Researcher: The target is a MORN repeat variant from Nocardia: MKRIDLTVDAVSYADDQRLEHDGEPFTGEVVEQVGGQLVSQQFYVDGIAHGPEREWWADGGRKAEGEMRHGMPVGVHRFWHRNGQLAEEREFDDAGRMIRRRKWDENGDPVEIAAGRRARRGI
The starting design is an 88-residue minibinder: DEDEEEEDNRFYYMKFYIPRLLDKVKRYADYIEDNADNEEDFAFSSPIFRKLLQFVKKFSNSDPEDYEYLYRQARRLLQEVYEFARQQ

A model of the two together, with the target as the first chain:
Amino acid sequence: MKRIDLTVDAVSYADDQRLEHDGEPFTGEVVEQVGGQLVSQQFYVDGIAHGPEREWWADGGRKAEGEMRHGMPVGVHRFWHRNGQLAEEREFDDAGRMIRRRKWDENGDPVEIAAGRRARRGI
Amino acid sequence: DEDEEEEDNRFYYMKFYIPRLLDKVKRYADYIEDNADNEEDFAFSSPIFRKLLQFVKKFSNSDPEDYEYLYRQARRLLQEVYEFARQQ
């Protein structure tokens, strides 16, 4: 499997947003690094995100994990706080629609969904 | 009506990705500034931080119909930062 690093390998994006490398749609592993530390990992097929994706905090801790299919998120995507506690889960159906969302604070306690549904003390 | 719900989910994941792209831009700009040893490095990072502030304001005032455009703009900003990094 081919591998490119967006911080060292020149790429371009076609009008349809396909990732291109060496004048053709890229198939393989795509990574990003800062100061020699891995920031993200994604996989592409014919220039479209397809397969696992991962992100890391600057200290190397896990930040995000999920799966892409035909450029859309599928399944459960997980996000972690910098202290390593699970922060959020988003579940997507096969059409890339979010069907479930759960959040936790840095102590691991559940948090209500923020989008205008926050429970309020004040009336 | 129901077609709008499906479209909202698509735009919703783009809305979700914009902050992640901007965070990478900031992370790289911070790295460049922290490791700056010439005038070119400082001249590059200051405009990037200004663009980030402007982008955050634009994003916070945006509607779902703007998300694909903003997503593409965030990606382009990240490419500018990576192009600079590759020339070092």
């Amino acid at each position: 499997m081919k591998r490119i690093d967006l911080t060292v390998d020149a790429v371009s994006y076609a009008d349809d947003q396909r990732l291109e490398h060496d004048g053709e749609p890229f198939t393989g592993e795509v990574v990003e690094q800062v100061g020699g530390q891995l920031v993200s990992q994604q996989f592409y097929v014919d220039g479209i995100a397809h397969g696992p994706e991962r992100e890391w905090w600057a200290d190397g801790g896990r930040k995000a994990e999920g799966e892409m299919r035909h450029g859309m998120p599928v399944g459960v995507h997980r996000f972690w706080h910098r202290n390593g506690q699970l922060a959020e889960e988003r579940e997507f159906d096969d059409a890339g629609r979010m069907i479930r969302r759960r959040k936790w604070d840095e102590n691991g306690d559940p948090v209500e969904i923020a989008a205008g549904r926050r429970a309020r003390r004040g009336i | 009506d129901e077609d709008e719900e499906e479209e909202d989910n698509r735009f919703y994941y783009m809305k979700f990705y914009i902050p992640r792209l901007l965070d990478k831009v900031k992370r790289y700009a911070d790295y460049i500034e922290d490791n700056a040893d010439n005038e070119e490095d400082f001249a590059f990072s200051s405009p990037i931080f200004r663009k980030l502030l402007q982008f955050v304001k634009k994003f916070s005032n945006s509607d779902p119909e703007d998300y694909e455009y903003l997503y593409r703009q965030a990606r382009r900003l990240l490419q500018e930062v990576y192009e600079f990094a590759r020339q070092q």
How does it sit?

Modeller: Every structure and binding effect here is a computational prediction, not a measurement. The binder's second helix lies across the target's strands, pairing charges with the target's Glu32, Glu53, Glu55 and Lys63, with aromatic side chains on either side. Its fourth helix meets the target's Leu6 to Ala10 loop, Tyr13 and Gln17. Each step is compared with the parent, the best design so far.

Researcher: Binder Glu6 has no stable contact, and Asp23 forms a salt bridge with target Lys63. What does E6K+D23A do to complex formation?

Modeller: It is predicted to be strongly disfavoured. No reliable pose emerges. Alanine cannot pair with lysine, a plausible cause, though the swaps aren't separated.

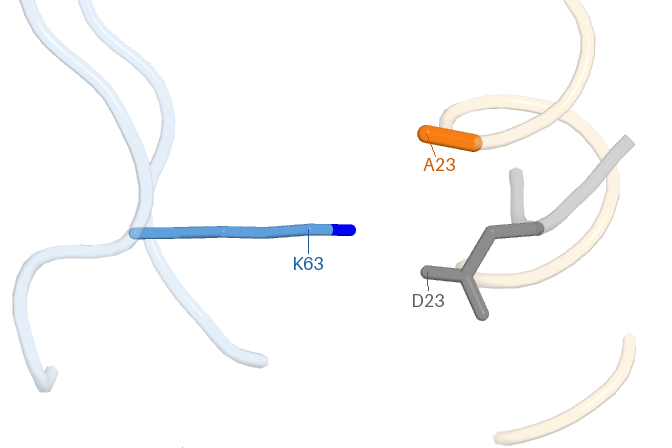
D23A beside target Lys63, with the old side chain gray, the new one orange and target residues blue. In every panel, a dashed line is a polar contact in that particular model; the text follows the consensus of the predictions, so the two can differ.

Researcher: Binder Tyr12 rests on target Met98. Arg27 lies against target Val39 and Ala58 and hydrogen-bonds to Trp56's backbone. Would Y12D+R27Y tighten or loosen the grip?

Modeller: Loosen it, in the prediction. Tyr27 adds target Val34 and Trp57 and bonds to Ala58's backbone instead, but Asp12 leaves Met98 and the salt bridge to Lys63 disappears. Aspartate probably suits that greasy methionine poorly.

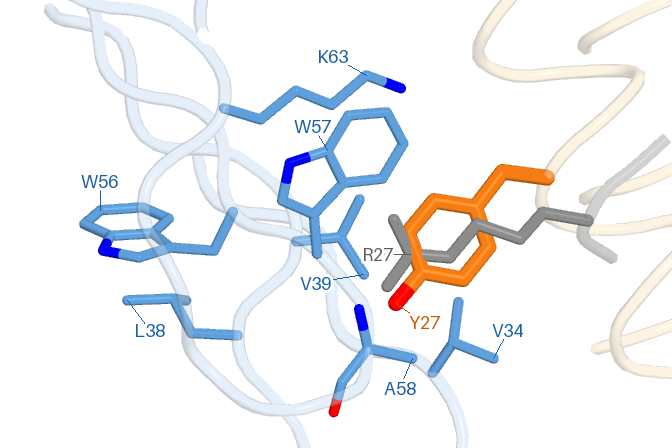
R27Y among target Val34, Val39, Trp56, Trp57 and Ala58.

Researcher: Binder Tyr28 touches target Thr7, Gln33 and Val34, bonding to Gln33's backbone. Does D23L+Y28K, which also removes the partner of target Lys63, make a better or worse binder?

Modeller: A far worse one, as modelled. Its placement is uncertain. Losing either the charge pair or the ring's packing could explain that.

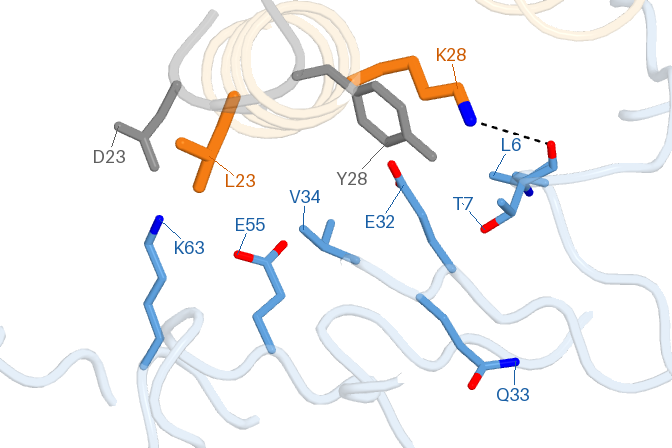
Y28K and D23L near target Thr7, Gln33, Val34 and Lys63.

Researcher: Binder Tyr31 covers target Val34 and Gly35, while Arg75 leans on target Tyr13 and hydrogen-bonds to Gln17. Would Y31E+R75A beat the parent?

Modeller: Probably not; it is expected to fall far short. There is no dependable pose. Glutamate puts charge on a nonpolar patch and alanine has little reach, so both may hurt.

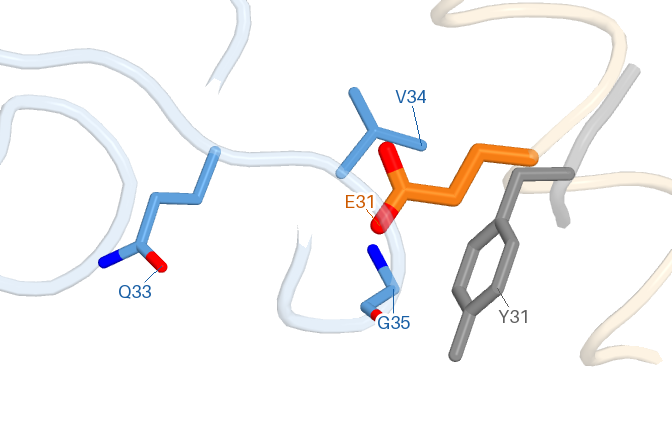
Y31E, laid onto the parent's pose, beside target Val34 and Gly35.

Researcher: Binder Phe16 sits against target Phe79 and Arg90. Tyr82 touches target Leu6, Thr7 and Glu32, hydrogen-bonding to the last. How does F16Y+Y82F affect complex formation?

Modeller: The prediction strongly disfavours it. The binder finds no convincing position. One hydroxyl is added in largely aromatic surroundings and another is taken from Glu32; either might be costly.

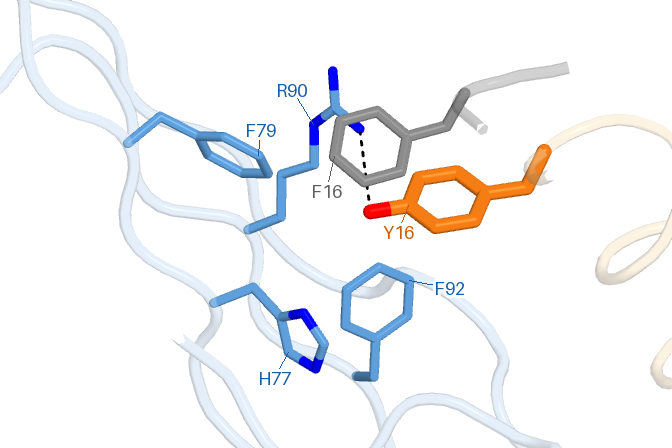
F16Y near target His77, Phe79, Arg90 and Phe92.

Researcher: Binder Tyr17 touches and hydrogen-bonds to target Glu53, as Tyr82 does with Glu32. Does Y17K+Y82E tighten or loosen the hold?

Modeller: It is computed to loosen it greatly. No pose is trustworthy. Lysine might suit Glu53, but both rings are gone, and binder Glu82 would probably repel target Glu32.

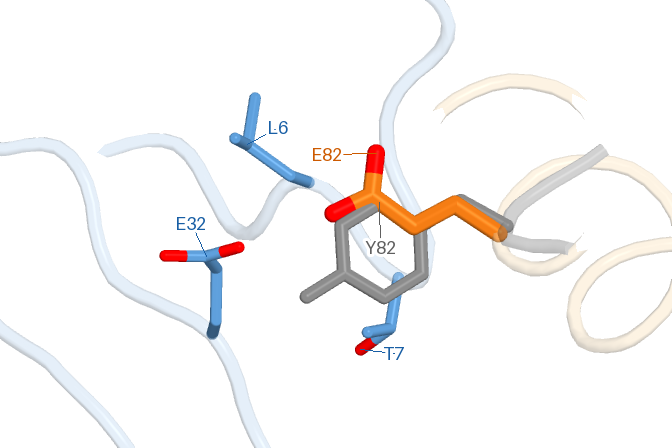
Y82E, laid onto the parent's pose, beside target Leu6, Thr7 and Glu32.

Researcher: R27Y+R75Y replaces the binder arginines at target Trp56 and Tyr13. Better or worse?

Modeller: Much worse, by prediction. The binder lacks a settled position. R27Y kept one alongside Y12D, so suspicion falls on Tyr75, perhaps too rigid for its site.

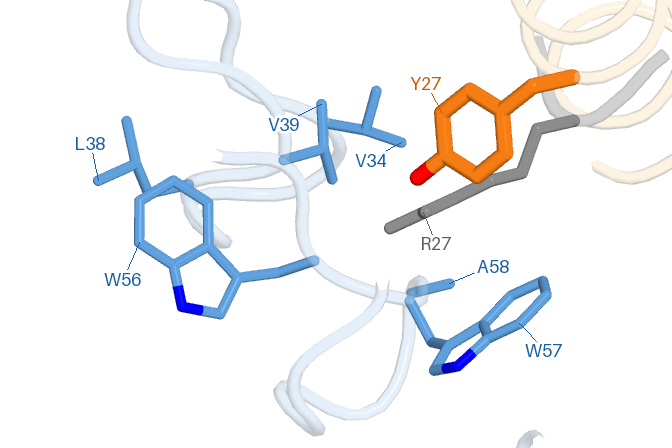
R27Y near target Val34, Val39, Trp56 and Ala58.

Researcher: Would R27Q+Y82W, changing the binder's contacts at target Trp56 and Glu32, outperform the parent?

Modeller: Probably not; it is predicted to fall short. Both hydrogen bonds survive, but Gln27 loses target Ala58 and Trp82 loses Thr7. Despite new hydrogen bonds elsewhere, binder Lys24 also gives up its salt bridge to target Glu55. Shape seems to matter as well as bonding.

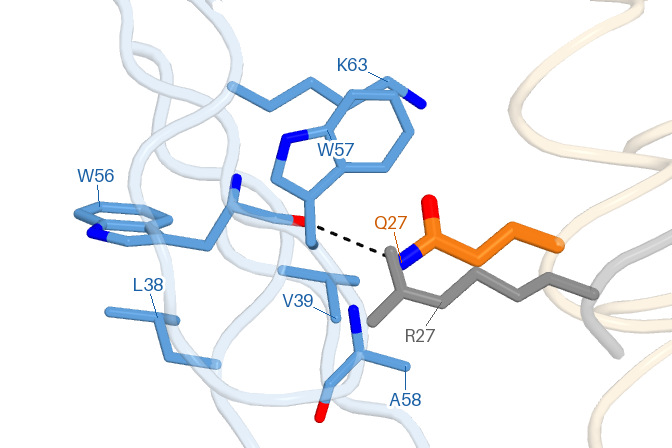
R27Q beside target Val39, Trp56 and Ala58.

Researcher: Binder Glu6 makes no lasting contact, and Arg72 rests on target Gln17. What does E6I+R72S mean for complex formation?

Modeller: It is predicted to be about unaffected, and the parent stays. Ile6 remains unengaged and Ser72 only grazes Gln17. Contacts with target Met72 and Glu55 also slip, yet both swapped positions look tolerant.

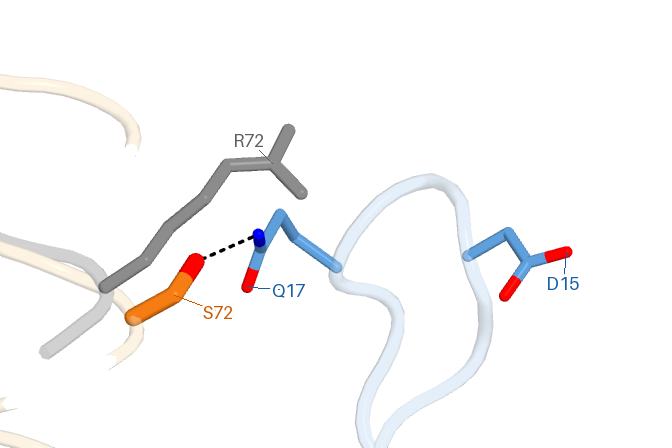
R72S near target Asp15 and Gln17.

Researcher: Binder Arg86 runs along target Thr7 to Ala10 and hydrogen-bonds to Leu6's backbone. Would R75Y+R86G, also changing the contact with target Tyr13, tighten or loosen the grip?

Modeller: Loosen it sharply, the prediction says. No clear pose remains. Glycine cannot cover that loop and tends to destabilise helices, but Tyr75 is already suspect.

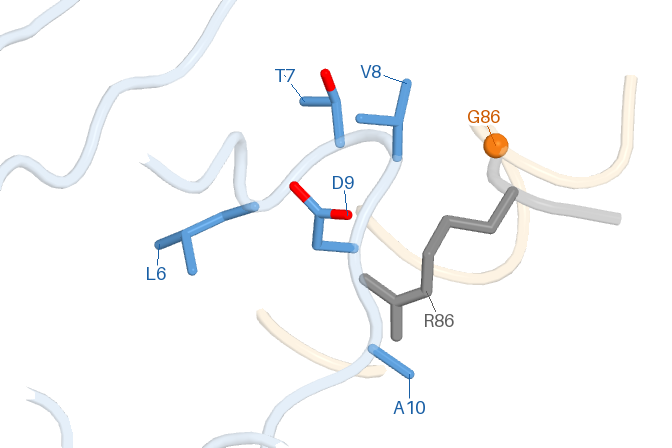
R86G, laid onto the parent's pose, along target Leu6 to Ala10.

Researcher: Binder Asp41, in the third helix, has no regular target contact; Arg75 meets target Tyr13 and Gln17. Is D41A+R75K a better or worse binder?

Modeller: A better one, as predicted, and it becomes the parent. Lys75 stays against Tyr13 without the bond to Gln17, and Ala41 remains unengaged. The contacts don't explain the gain, which could come from either swap.

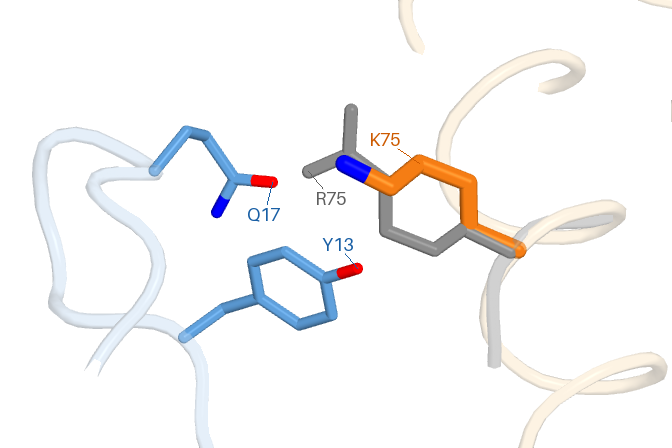
R75K beside target Tyr13 and Gln17.

Researcher: Binder Glu2 has no stable partner, and Leu78 just brushes target Glu32. Would E2K+L78Y beat this parent?

Modeller: Probably not; it is modelled as far weaker. Lys2 skims target Arg118, and Tyr78 hydrogen-bonds to Glu32. The binder shifts, with its Tyr28 also engaging Glu32 while packing on target Thr7 and Phe79 is lost. The larger ring may crowd this site.

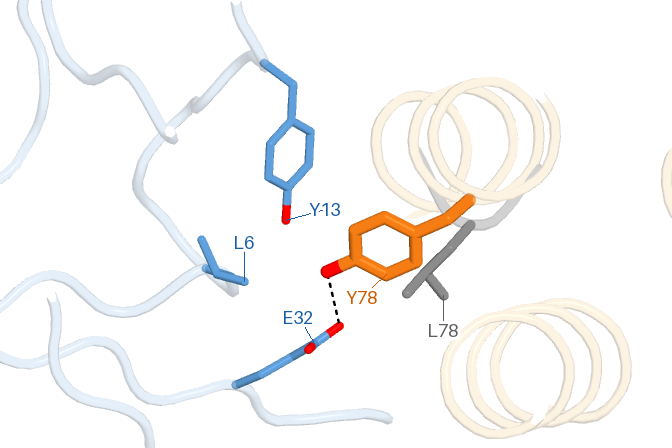
L78Y near target Leu6, Tyr13 and Glu32.

Researcher: Neither binder Lys26 nor Ser60 consistently touches the target. How does K26S+S60D affect complex formation?

Modeller: It is predicted to be heavily disfavoured. No credible pose appears, which the contacts don't explain. An effect on the binder's own fold is possible.

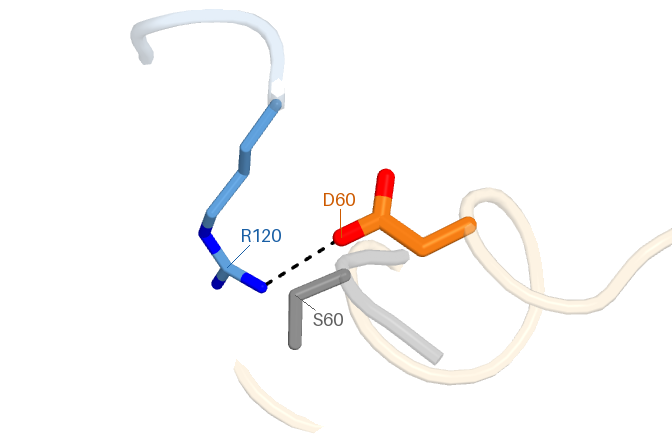
S60D with target Arg120.

Researcher: Binder Lys75 lies on target Tyr13, and Arg86 holds the Leu6 loop. Does K75R+R86M tighten or loosen the grip?

Modeller: A large loosening is predicted. The placement becomes unreliable. Arg75 was compatible with the starting pose, so Met86 is the likelier cause: it has length but cannot donate arginine's hydrogen bond to the target backbone.

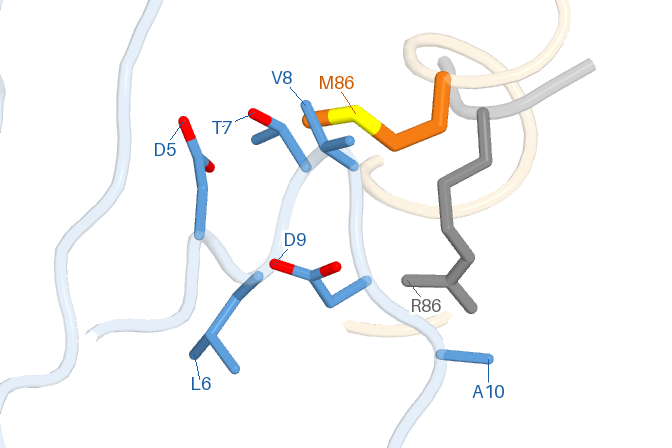
R86M, laid onto the parent's pose, along target Asp5 to Ala10.

Researcher: Binder Leu78 grazes target Glu32, while Tyr82 bonds to it and covers Leu6 and Thr7. Is L78Y+Y82L better or worse?

Modeller: Worse, as computed. Tyr78 takes over the bond to Glu32, but Leu82 touches only Leu6. Moving the tyrosine one helical turn apparently cannot replace its packing.

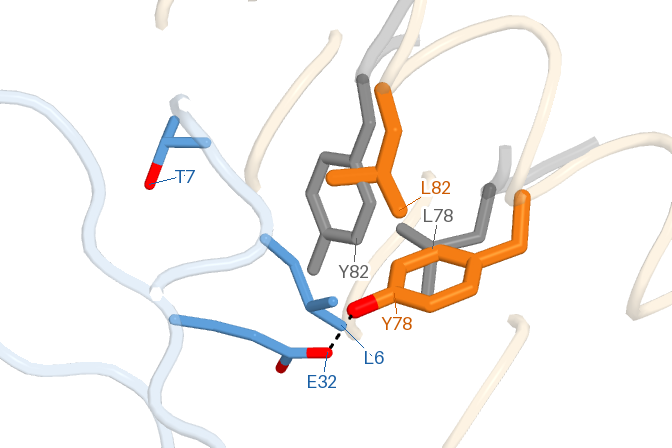
Y82L and L78Y beside target Leu6, Thr7 and Glu32.

Researcher: Binder Tyr28 rests on target Thr7 and Val34 and bonds to Gln33's backbone; Ser60 is unengaged. Would Y28H+S60D beat the parent?

Modeller: Most likely, yes; it is predicted to bind better and becomes the parent. His28 keeps Val34 and now touches and hydrogen-bonds to target Glu32. Binder Ala85 meets Thr7, while binder Tyr13 and Arg86 gain bonds to the backbones of target Gly71 and Asp9. The smaller polar ring may seat the helix better, though its effect isn't isolated. Asp60 makes no stable contact, and its tolerance here points to K26S in the earlier pairing.

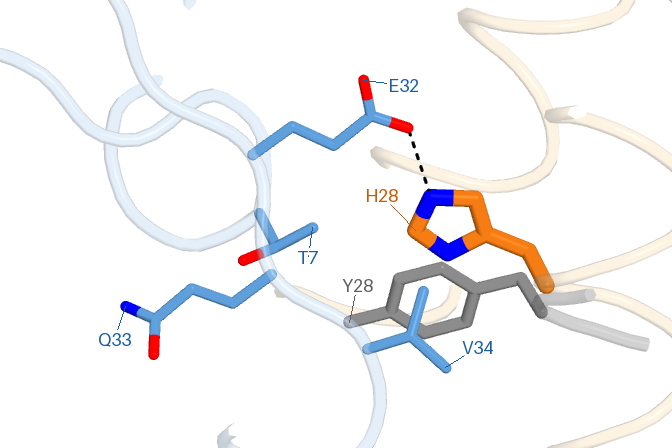
Y28H among target Thr7, Glu32, Gln33 and Val34.

Researcher: Which design is best overall?

Modeller: The one carrying Y28H+D41A+S60D+R75K, predicted to bind far better than the start, with a confidently modelled interface: DEDEEEEDNRFYYMKFYIPRLLDKVKRHADYIEDNADNEEAFAFSSPIFRKLLQFVKKFDNSDPEDYEYLYRQAKRLLQEVYEFARQQ

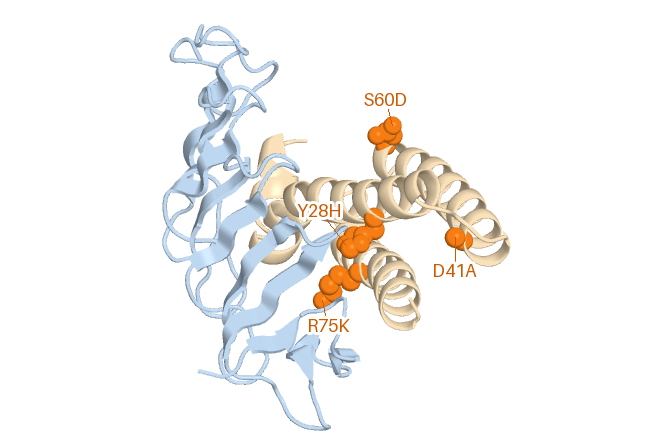
The final complex, with the target pale blue, the binder pale orange and side chains that differ from the start as orange spheres.

Researcher: What does this target want from a binder?

Modeller: The predictions favour a charged centre flanked by rings, although paired swaps leave individual contributions uncertain. Binder Arg20 and Lys24 meet the target's Glu53, Glu55 and Glu32, while Asp23 answers its Lys63. Aromatics at binder positions 12, 13, 16, 17 and 31 cover the surface from target Met98 across to Val34.

Around target Glu32, they favour histidine at binder 28 and tyrosine at 82. Long, basic side chains suit 27 and 86, where arginines bond to target backbone, and 75, where lysine lies on target Tyr13 and, in the final design, bonds to Gln17. Binder positions 6 and 72 appear flexible.

They argue against neutralising binder Asp23, replacing interface rings with charges, putting tyrosine at 75 or 78, or giving up Arg86. Even a residue without target contacts, such as binder Lys26, may be worth keeping.